# In silico affinity maturation of an antibody Fv against a DUF4183 domain

The target is a DUF4183 domain-containing protein from Bacillales, and the binder is an antibody Fv, a heavy-chain and a light-chain variable domain. Every structure and every affinity outcome here is computed; nothing has been measured at the bench.

Target sequence: MPIIHRYFYIVTADLDLTNGVTLPATLFWNDNADNITEFTLFSPNGYVNLYINAVMQEGGIYTITPAALTIVPYNATLYRGTPIIIESLGFMTN

Starting design: VH: EVQLVESGGGLVQPGGSLRLSCAASGFTVRNLYVHWVRQAPGKGLEWVASIIPLADDTSYADSVKGRFTISADTSKNTAYLQMNSLRAEDTAVYYCARNFGDYFDYWGQGTLVTVSS VL: DIQMTQSPSSLSASVGDRVTITCRASQSIGNYVAWYQQKPGKAPKLLIYSSSNLQSGVPSRFSGSRSGTDFTLTISSLQPEDFATYYCQQLRSGISTFGQGTKVEIK

Co-folded model of the target and the binder:
């Protein structure tokens, strides 16, 4: 049975990704609209999806720890108002 | 090219104050953690403080909490360490470092702070 | 706070030797450990990140591994330029802890 946690952030000022960016978990809120302090991650017994402006991103353009999402250098800008969604999936037996 | 250049080190008496600067180029200080790490003569590395301006997030080692303040001026792409109530044990080379992911990929060359009568 | 206990504090070795340096974390920290090399008068240089990933430009004789809370840096065949001090580091939520360092000296 999957366990799913979703985390949400809206970009507050344009983010130039050319040299990478770190988004601490404290910027995000969960499905209950509560601010969080850490992402709940299930690796290696799970995985994460990243959505930027509702588009799923390939795993090679970011890294994630319980503390932060880091987007690697990328030739793009995330404009103010861009939604960022992290979906953390875990799997439990029984 | 990513570079970090520390400045502002020098000789200061116990109880004195000093402000260190970390001028950054090749990345946006607002977007990544910048850390201060110090190394006393003949000793190991000691983490001191960090800031990530986009989240207004700062952290301090217990040994400096209440005495040191990390800040940034994003318009100058520069981080600062304000050191107050300095003690002899604060004598060290102070490095700034860029934090990418879970590691420090670029370091400055360091600036020496000597706290002595 | 998380403590990183690094061993040994120093070692003597010859060119060509296999060298192993260990760090133990005081609690579970995942694989978020980096290894640095520092030569006298210089800033530290990143060797290994995320426990086992080799940084670009670092020779393949360097490797890292993890077993639980134990982290290992290995130099498979020591070279003259590898005589230096090595540090492990953990980093979480903008807070970091270094091991106390291991000085590798020529025998």
């Amino acid at each position: 049975m999957p366990i799913i946690h979703r985390y949400f952030y809206i970009v507050t000022a344009d983010l130039d990704l050319t040299n990478g960016v770190t988004l601490p978990a404290t910027l995000f809120w969960n499905d209950n609209a509560d601010n969080i302090t850490e992402f709940t991650l299930f690796s290696p017994n799970g995985y994460v999806n990243l959505y930027i402006n509702a588009v799923m991103q390939e795993g090679g353009i970011y890294t994630i720890t319980p503390a932060a999402l880091t987007i690697v250098p990328y030739n793009a800008t995330l404009y103010r108002g861009t939604p960022i969604i992290i979906e953390s999936l875990g799997f439990m037996t029984n | 090219e990513v570079q970090l250049v520390e400045s502002g080190g020098g000789l200061v008496q116990p109880g004195g104050s000093l402000r260190l600067s970390c001028a950054a180029s090749g990345f946006t200080v607002r977007n990544l953690y910048v850390h201060w790490v110090r190394q006393a003569p003949g000793k190991g590395l000691e983490w001191v403080a960090s800031i990530i301006p986009l989240a207004d997030d700062t952290s301090y080692a217990d040994s400096v909490k209440g005495r040191f303040t990390i800040s940034a001026d994003t318009s100058k792409n520069t981080a600062y360490l304000q050191m107050n109530s300095l003690r002899a044990e604060d004598t060290a080379v102070y490095y700034c470092a860029r934090n990418f992911g879970d590691y420090f990929d670029y370091w400055g060359q360091g600036t020496l702070v000597t706290v002595s009568s | 706070d998380i403590q990183m206990t690094q061993s040994p504090s120093s070692l003597s070795a010859s060119v060509g030797d296999r060298v192993t340096i260990t760090c133990r974390a005081s609690q579970s920290i995942g694989n978020y450990v980096a290894w640095y090399q520092q030569k006298p008068g210089k800033a530290p240089k990143l060797l290994i990140y995320s426990s086992s990933n080799l940084q670009s430009g670092v020779p393949s004789r360097f490797s890292g591994s993890r077993s639980g809370t134990d982290f290992t840096l290995t130099i498979s065949s020591l070279q003259p330029e590898d005589f230096a001090t090595y540090y492990c580091q953990q980093l979480r939520s903008g807070i970091s802890t270094f091991g106390q360092g291991t000085k590798v000296e020529i025998k």

Residues are numbered sequentially along each chain, not by an antibody scheme. In the starting model, the heavy chain does most of the work. Phe27, Asn31, Leu32 and Tyr33 in CDR-H1 and Ile52, Leu54 and Ala55 in CDR-H2 line up along target residues Asp16 to Leu27. Asn31 pairs backbone to backbone with target Thr22, while its side chain hydrogen-bonds to the backbone of target Asp16. Heavy-chain Phe100 in CDR-H3 rests against target Thr70, Val72 and Pro73. On the light chain, Tyr32 covers target Thr65 and Pro66, and Arg92 forms a salt bridge with target Glu38.

Each mutant below is compared with the parent sequence, meaning the best design so far.

1. Light-chain R92Y, in CDR-L3. Predicted affinity rises, and this mutant becomes the parent sequence. Arg92 holds target Glu38 through a salt bridge; Tyr92 gives that up and lies against target Pro66 instead. A likely reason is that an aromatic ring suits a proline surface well, enough here to outweigh the lost charge pair.

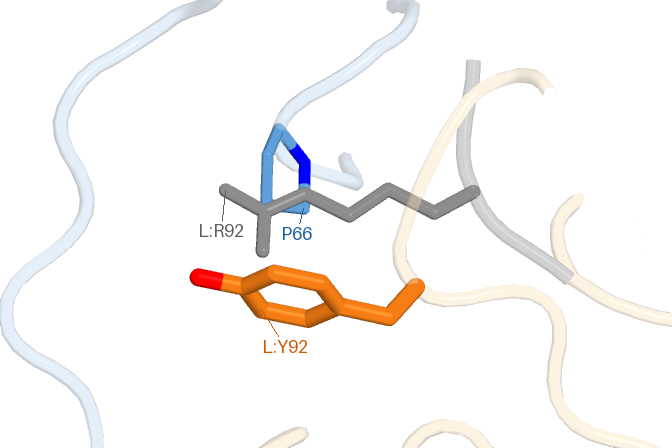
Light-chain R92Y beside target Pro66, with the old side chain in gray, the new one in orange and target residues in blue. Throughout, dashed lines are the polar contacts of just the one model drawn; the text follows the consensus of the predictions, so the two can differ.

2. Heavy-chain L32Y, in CDR-H1. Predicted affinity is essentially unchanged, so the parent sequence stays. Leu32 sits on target Val21; Tyr32 moves to target Asn19 and Gly20 and hydrogen-bonds to the backbone of Asn19. Nearby, Gly26 and Phe27 lose their contacts with Asn19, and the Asn31 side chain trades the backbone of Asp16 for that of Gly20. The gains and losses probably cancel.

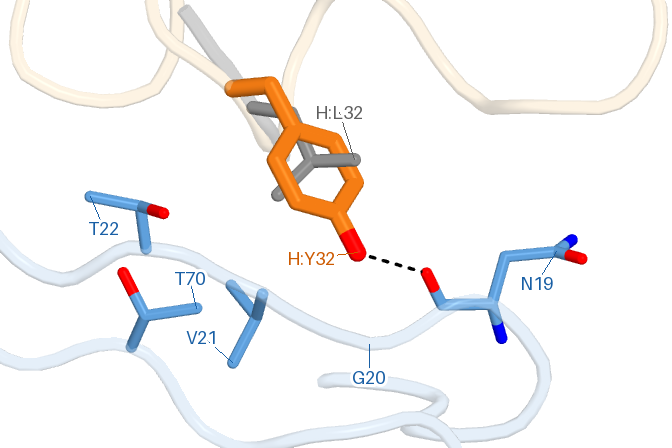
Heavy-chain L32Y with target Asn19, Gly20, Val21, Thr22 and Thr70.

3. Heavy-chain R98N, at the base of CDR-H3. Predicted affinity falls sharply, and the parent sequence is kept. Arg98 only grazes target Asn19, and Asn98 has no lasting contact at all; Phe27 also loses its hold on Asn19. So small a change in contacts does not explain so large a drop. Loss of the positive charge may matter, perhaps within the binder itself.

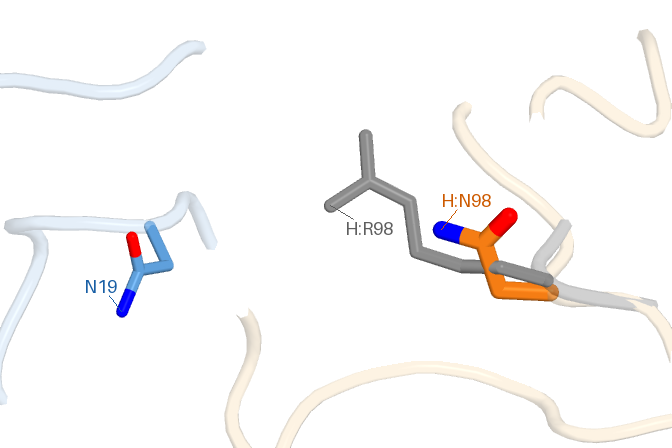
Heavy-chain R98N near target Asn19.

4. Heavy-chain T28S + D57E, in CDR-H1 and CDR-H2. Predicted affinity rises, and the double mutant becomes the parent sequence. Asp57 merely brushes target Pro24 and Thr26, whereas Glu57 hydrogen-bonds to Thr26, plausibly because its side chain is longer. Residue 28 goes from a glancing touch on target Asn19 to none. The two mutations are not tested apart, so the credit stays shared.

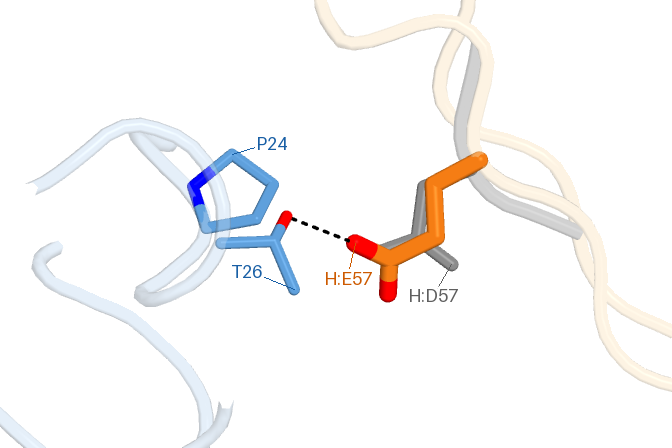
Heavy-chain D57E with target Pro24 and Thr26.

5. Heavy-chain R98L. Once more the arginine is replaced, and predicted affinity drops by a large margin; the parent sequence stands. Leu98 makes no stable contact with the target. Leu32 gains target Thr22 while Leu54 loses target Leu15, which is too little to account for the result. As with asparagine, the missing positive charge is a possible cause.

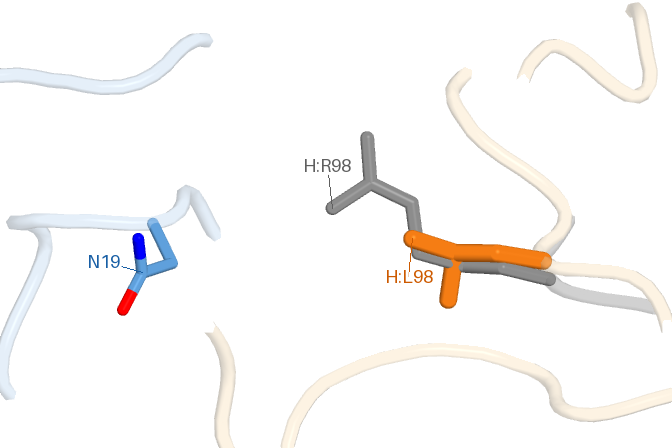
Heavy-chain R98L near target Asn19.

6. Heavy-chain L54P + light-chain Y32F + Y92H. Predicted affinity falls steeply, leaving the parent sequence in place. In the parent, Leu54 fills in against target Leu15 and Leu23, Tyr32 covers Thr65 and Pro66, and Tyr92 covers Pro66. The mutant's placement on the target is too uncertain for its new contacts to be read. Proline's rigidity in CDR-H2 may contribute, but the three mutations cannot be separated.

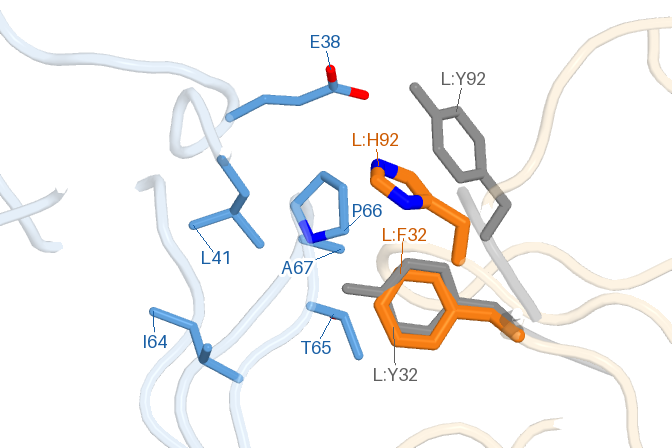
Light-chain Y32F and Y92H with target Glu38, Leu41, Ile64, Thr65, Pro66 and Ala67.

7. Heavy-chain F27Y, in CDR-H1. Predicted affinity holds level, and the parent sequence is retained. Both rings rest on target Asn19. Elsewhere Tyr33 loses Pro24, Ile52 loses Thr22 and Leu54 loses Leu15, with no visible cost in the prediction. Keeping an aromatic ring at position 27 is probably what preserves the result.

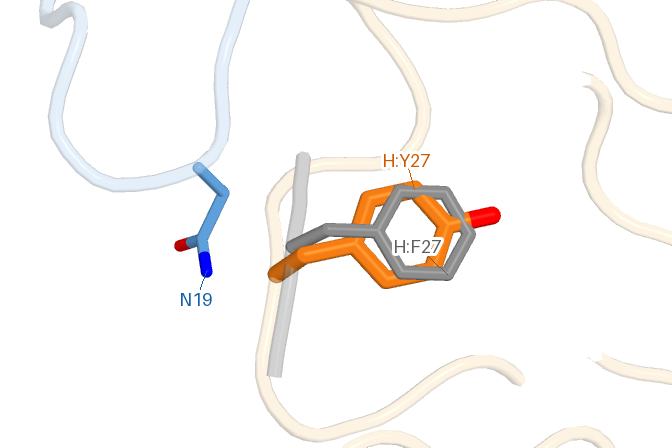
Heavy-chain F27Y against target Asn19.

8. Heavy-chain F27T + light-chain Y32Q. Predicted affinity collapses, and the parent sequence remains. Two aromatic side chains vanish together: Phe27 from target Asn19, and Tyr32 from target Thr65 and Pro66. The model gives no trustworthy placement for this mutant, so its contacts are unknown. Loss of aromatic surface is a reasonable suspicion, though neither mutation can be blamed alone.

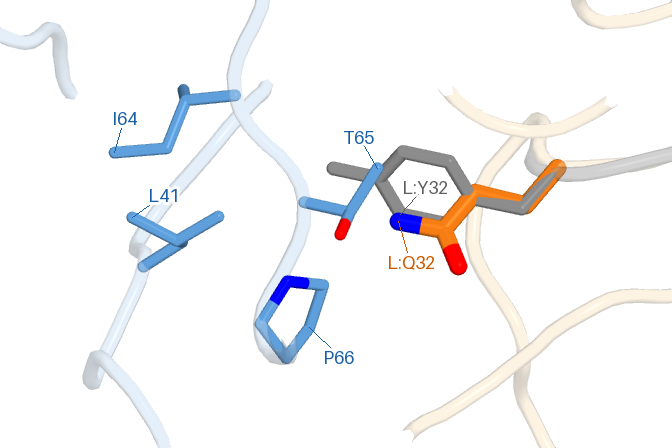
Light-chain Y32Q with target Leu41, Ile64, Thr65 and Pro66.

9. Heavy-chain R30S + light-chain Y92R. Predicted affinity falls, so the parent sequence carries on. Arg92 recovers the salt bridge with target Glu38 but leaves Pro66, reversing the exchange seen in the first mutant, and the direction of the prediction agrees. Arg30 only skims target Ala13 and Leu15, and Ser30 reaches nothing, so its share is unclear.

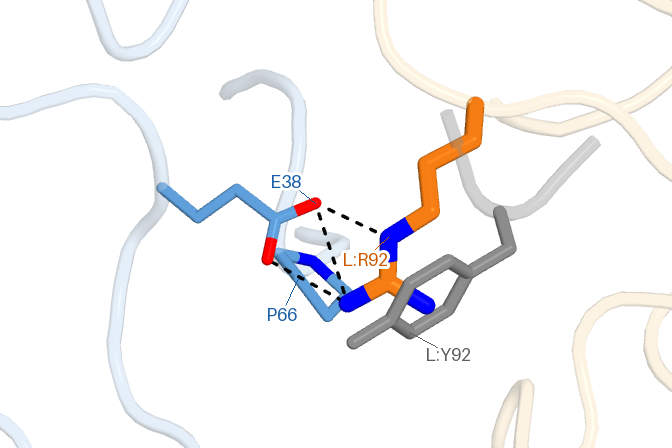
Light-chain Y92R with target Glu38 and Pro66.

10. Heavy-chain D102R, in CDR-H3. Predicted affinity plunges, and the parent sequence is unchanged. Asp102 barely meets target Thr65; Arg102 has no firm contact, and the whole binder shifts on the target. Phe27 loses Asn19 and Leu54 loses Leu15. Reversing the charge and adding bulk here probably disturbs the fit.

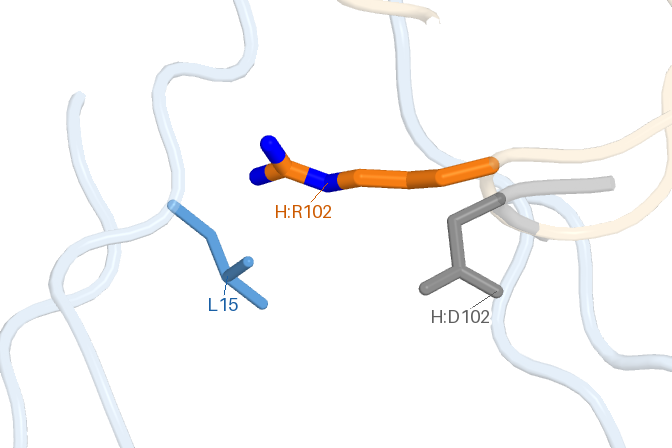
Heavy-chain D102R near target Leu15.

11. Heavy-chain G26S + I52H. Predicted affinity falls, and the parent sequence stays. On paper the mutant gains: the Ser26 backbone hydrogen-bonds to target Asn19, and His52 keeps Thr22 and Pro24 while adding a hydrogen bond to the Thr22 backbone. Leu54, however, lets go of both Leu15 and Leu23. Losing that greasy contact may outweigh the new polar ones.

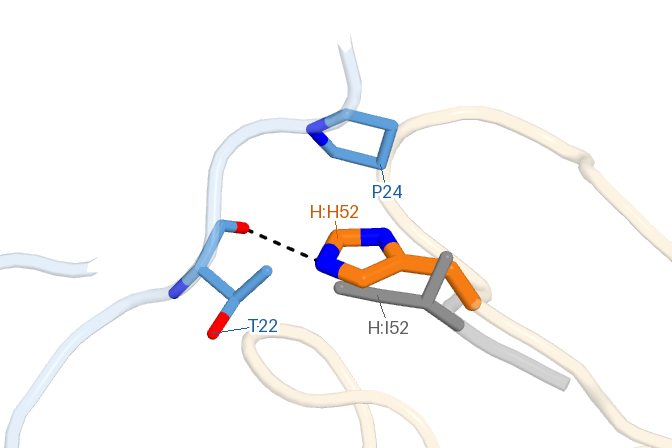
Heavy-chain I52H with target Thr22 and Pro24.

12. Heavy-chain F27L + E57D + light-chain Y92T. Predicted affinity falls heavily, and the parent sequence holds. All three sites weaken: Leu27 just touches target Asn19, Asp57 loses the hydrogen bond to Thr26, and Thr92 leaves Pro66 for a faint touch on Ala67. Smaller side chains plausibly reach less, but the damage cannot be divided among them.

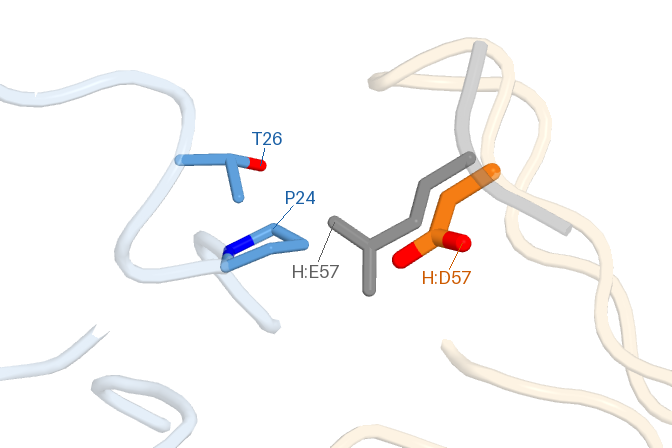
Heavy-chain E57D with target Pro24 and Thr26.

13. Heavy-chain I52L, in CDR-H2. Predicted affinity falls, and the parent sequence is not replaced. Leu52 still covers target Thr22 and Pro24, but Phe27 loses Asn19, Tyr33 loses Pro24 and Leu54 loses Leu15. Isoleucine and leucine are equally greasy but branch differently, so shape may be what counts.

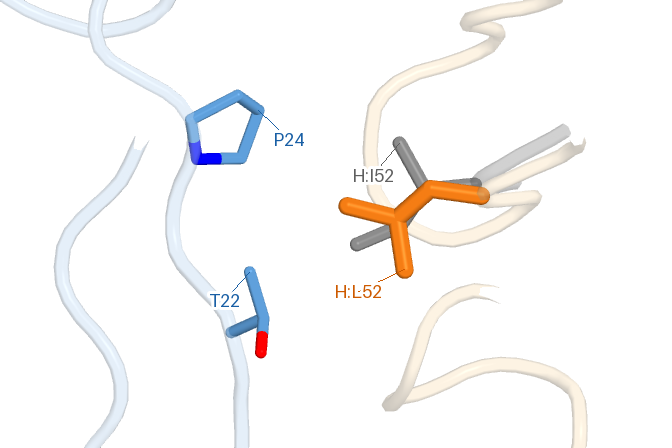
Heavy-chain I52L with target Thr22 and Pro24.

14. Heavy-chain N99L + light-chain G94L + S96T. Predicted affinity rises, and the triple mutant becomes the parent sequence. The contacts explain little: residues 99 and 96 have no steady target contact before or after, and residue 94 only grazes target Ala67 either way. Light-chain Tyr32 does gain target Ile64. Which mutation helps is unresolved.

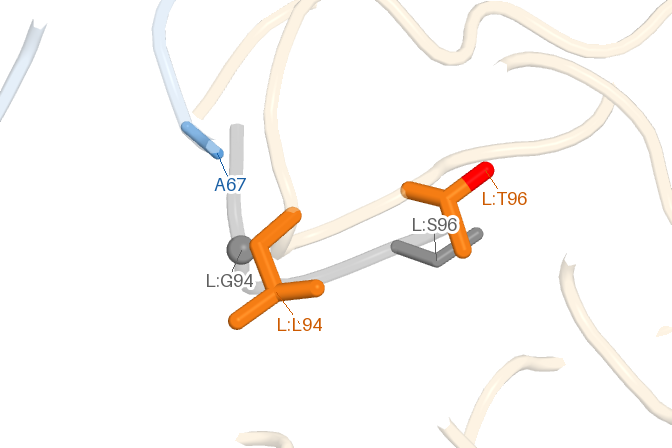
Light-chain G94L and S96T near target Ala67.

15. Heavy-chain N31L + L32T + D102E. Predicted affinity falls, and the parent sequence survives. Leu31 retains target Val21 and the backbone pairing with Thr22. Thr32, smaller and more polar, gives up Val21 and just grazes Thr22; Glu102 remains marginal. Gly26, Leu54 and Glu57 also lose contacts. The weakened position 32 is a candidate cause, not an isolated one.

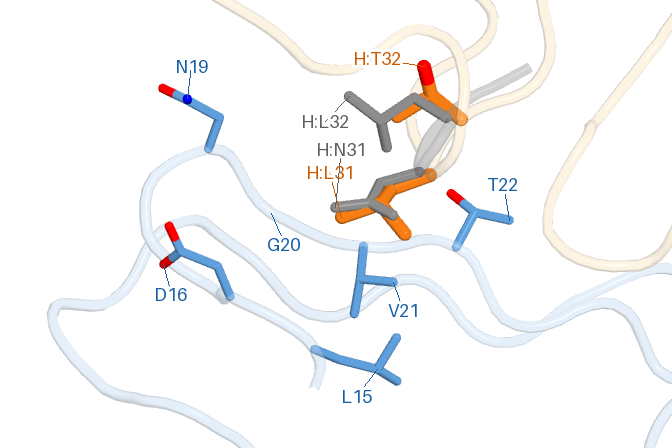
Heavy-chain N31L and L32T with target Leu15, Asp16, Asn19, Gly20, Val21 and Thr22.

16. Heavy-chain L32V + L54A + light-chain L94F. Predicted affinity falls far, and the parent sequence persists. Val32 slips off target Val21, and Ala54 no longer reaches Leu23. Phe94 does settle on Ala67, yet this does not rescue the mutant. Trimming two greasy side chains probably costs more than one added ring returns.

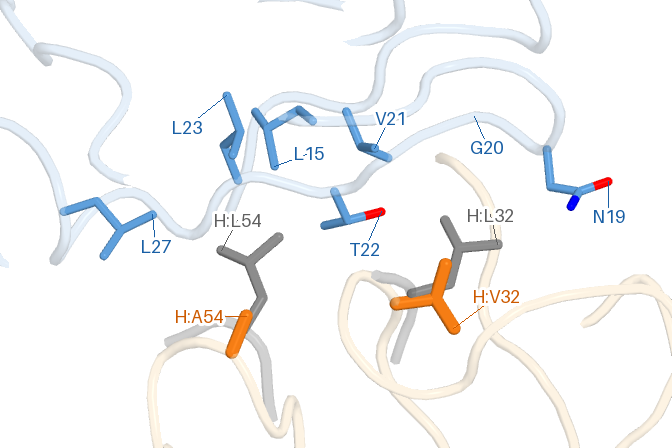
Heavy-chain L32V and L54A with target Leu15, Asn19, Gly20, Val21, Thr22, Leu23 and Leu27.

17. Heavy-chain L54M + F100Y. Predicted affinity falls, and the parent sequence is kept. Met54 holds target Leu23 and adds Leu15, while Tyr100 keeps Thr70 and Pro73 but loses Val72. The added hydroxyl may suit this greasy patch less well, though the pair is not tested separately.

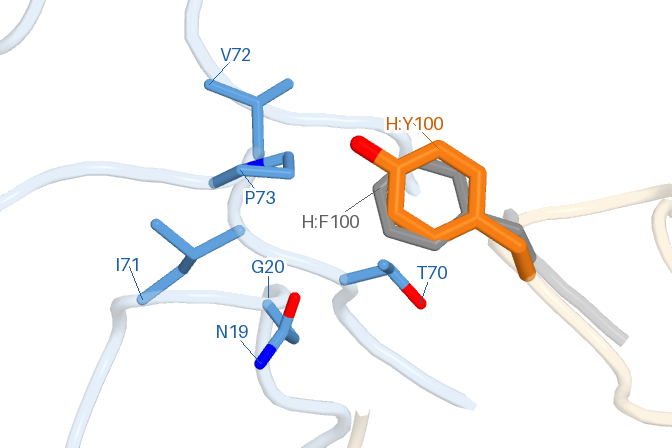
Heavy-chain F100Y with target Asn19, Gly20, Thr70, Ile71, Val72 and Pro73.

18. Heavy-chain L32F. Predicted affinity stays flat, and the parent sequence stands. Phe32 spreads over target Asn19 and Gly20 as well as Val21, but the Gly26 backbone bond to Asn19 and the Glu57 contact with Pro24 disappear. As with tyrosine here, local gains seem to be offset nearby.

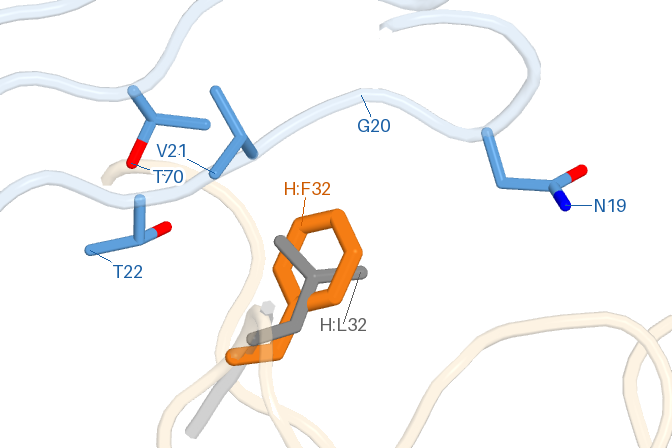
Heavy-chain L32F with target Asn19, Gly20, Val21, Thr22 and Thr70.

The best design overall is therefore the triple mutant of paragraph 14. It carries heavy-chain T28S + D57E + N99L and light-chain R92Y + G94L + S96T, and its predicted affinity is far above that of the starting design.

Final design: VH: EVQLVESGGGLVQPGGSLRLSCAASGFSVRNLYVHWVRQAPGKGLEWVASIIPLADETSYADSVKGRFTISADTSKNTAYLQMNSLRAEDTAVYYCARLFGDYFDYWGQGTLVTVSS VL: DIQMTQSPSSLSASVGDRVTITCRASQSIGNYVAWYQQKPGKAPKLLIYSSSNLQSGVPSRFSGSRSGTDFTLTISSLQPEDFATYYCQQLYSLITTFGQGTKVEIK

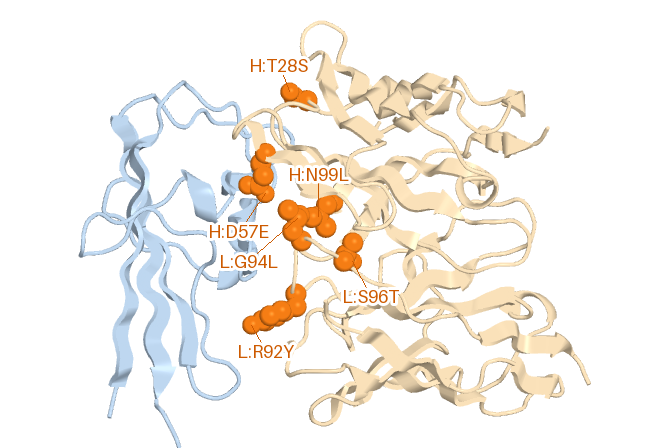
The whole final complex, with the target in pale blue, the binder in pale orange and the side chains that differ from the start as orange spheres.

## What this target wants from a binder

The predictions favor a mostly greasy, closely fitted heavy-chain surface along target Val21 to Leu27. Position 52 prefers isoleucine: leucine alone lowers predicted affinity, and histidine does so alongside G26S. Position 54 appears to want leucine, since proline, alanine and methionine all appear in losing mutants, though never alone. Position 32 tolerates leucine, tyrosine or phenylalanine; threonine and valine appear only in losing combinations. Position 27 accepts phenylalanine or tyrosine, and its non-aromatic replacements fare badly in company. At position 57, glutamate's reach to Thr26 looks useful, but it is never isolated.

In CDR-H3, phenylalanine at 100 covers Thr70, Val72 and Pro73 and is best left alone, on limited evidence. Arg98 should stay, even though its contacts do not show why, and position 102 should not become arginine.

On the light chain, tyrosine at 92 is predicted to serve better against Pro66 than arginine paired with Glu38. Tyrosine at 32 covers Ile64, Thr65 and Pro66, and both its replacements occur in losing combinations.

The general cautions are to avoid trimming greasy or aromatic contacts, and not to assume that a new hydrogen bond or salt bridge repays a lost fit.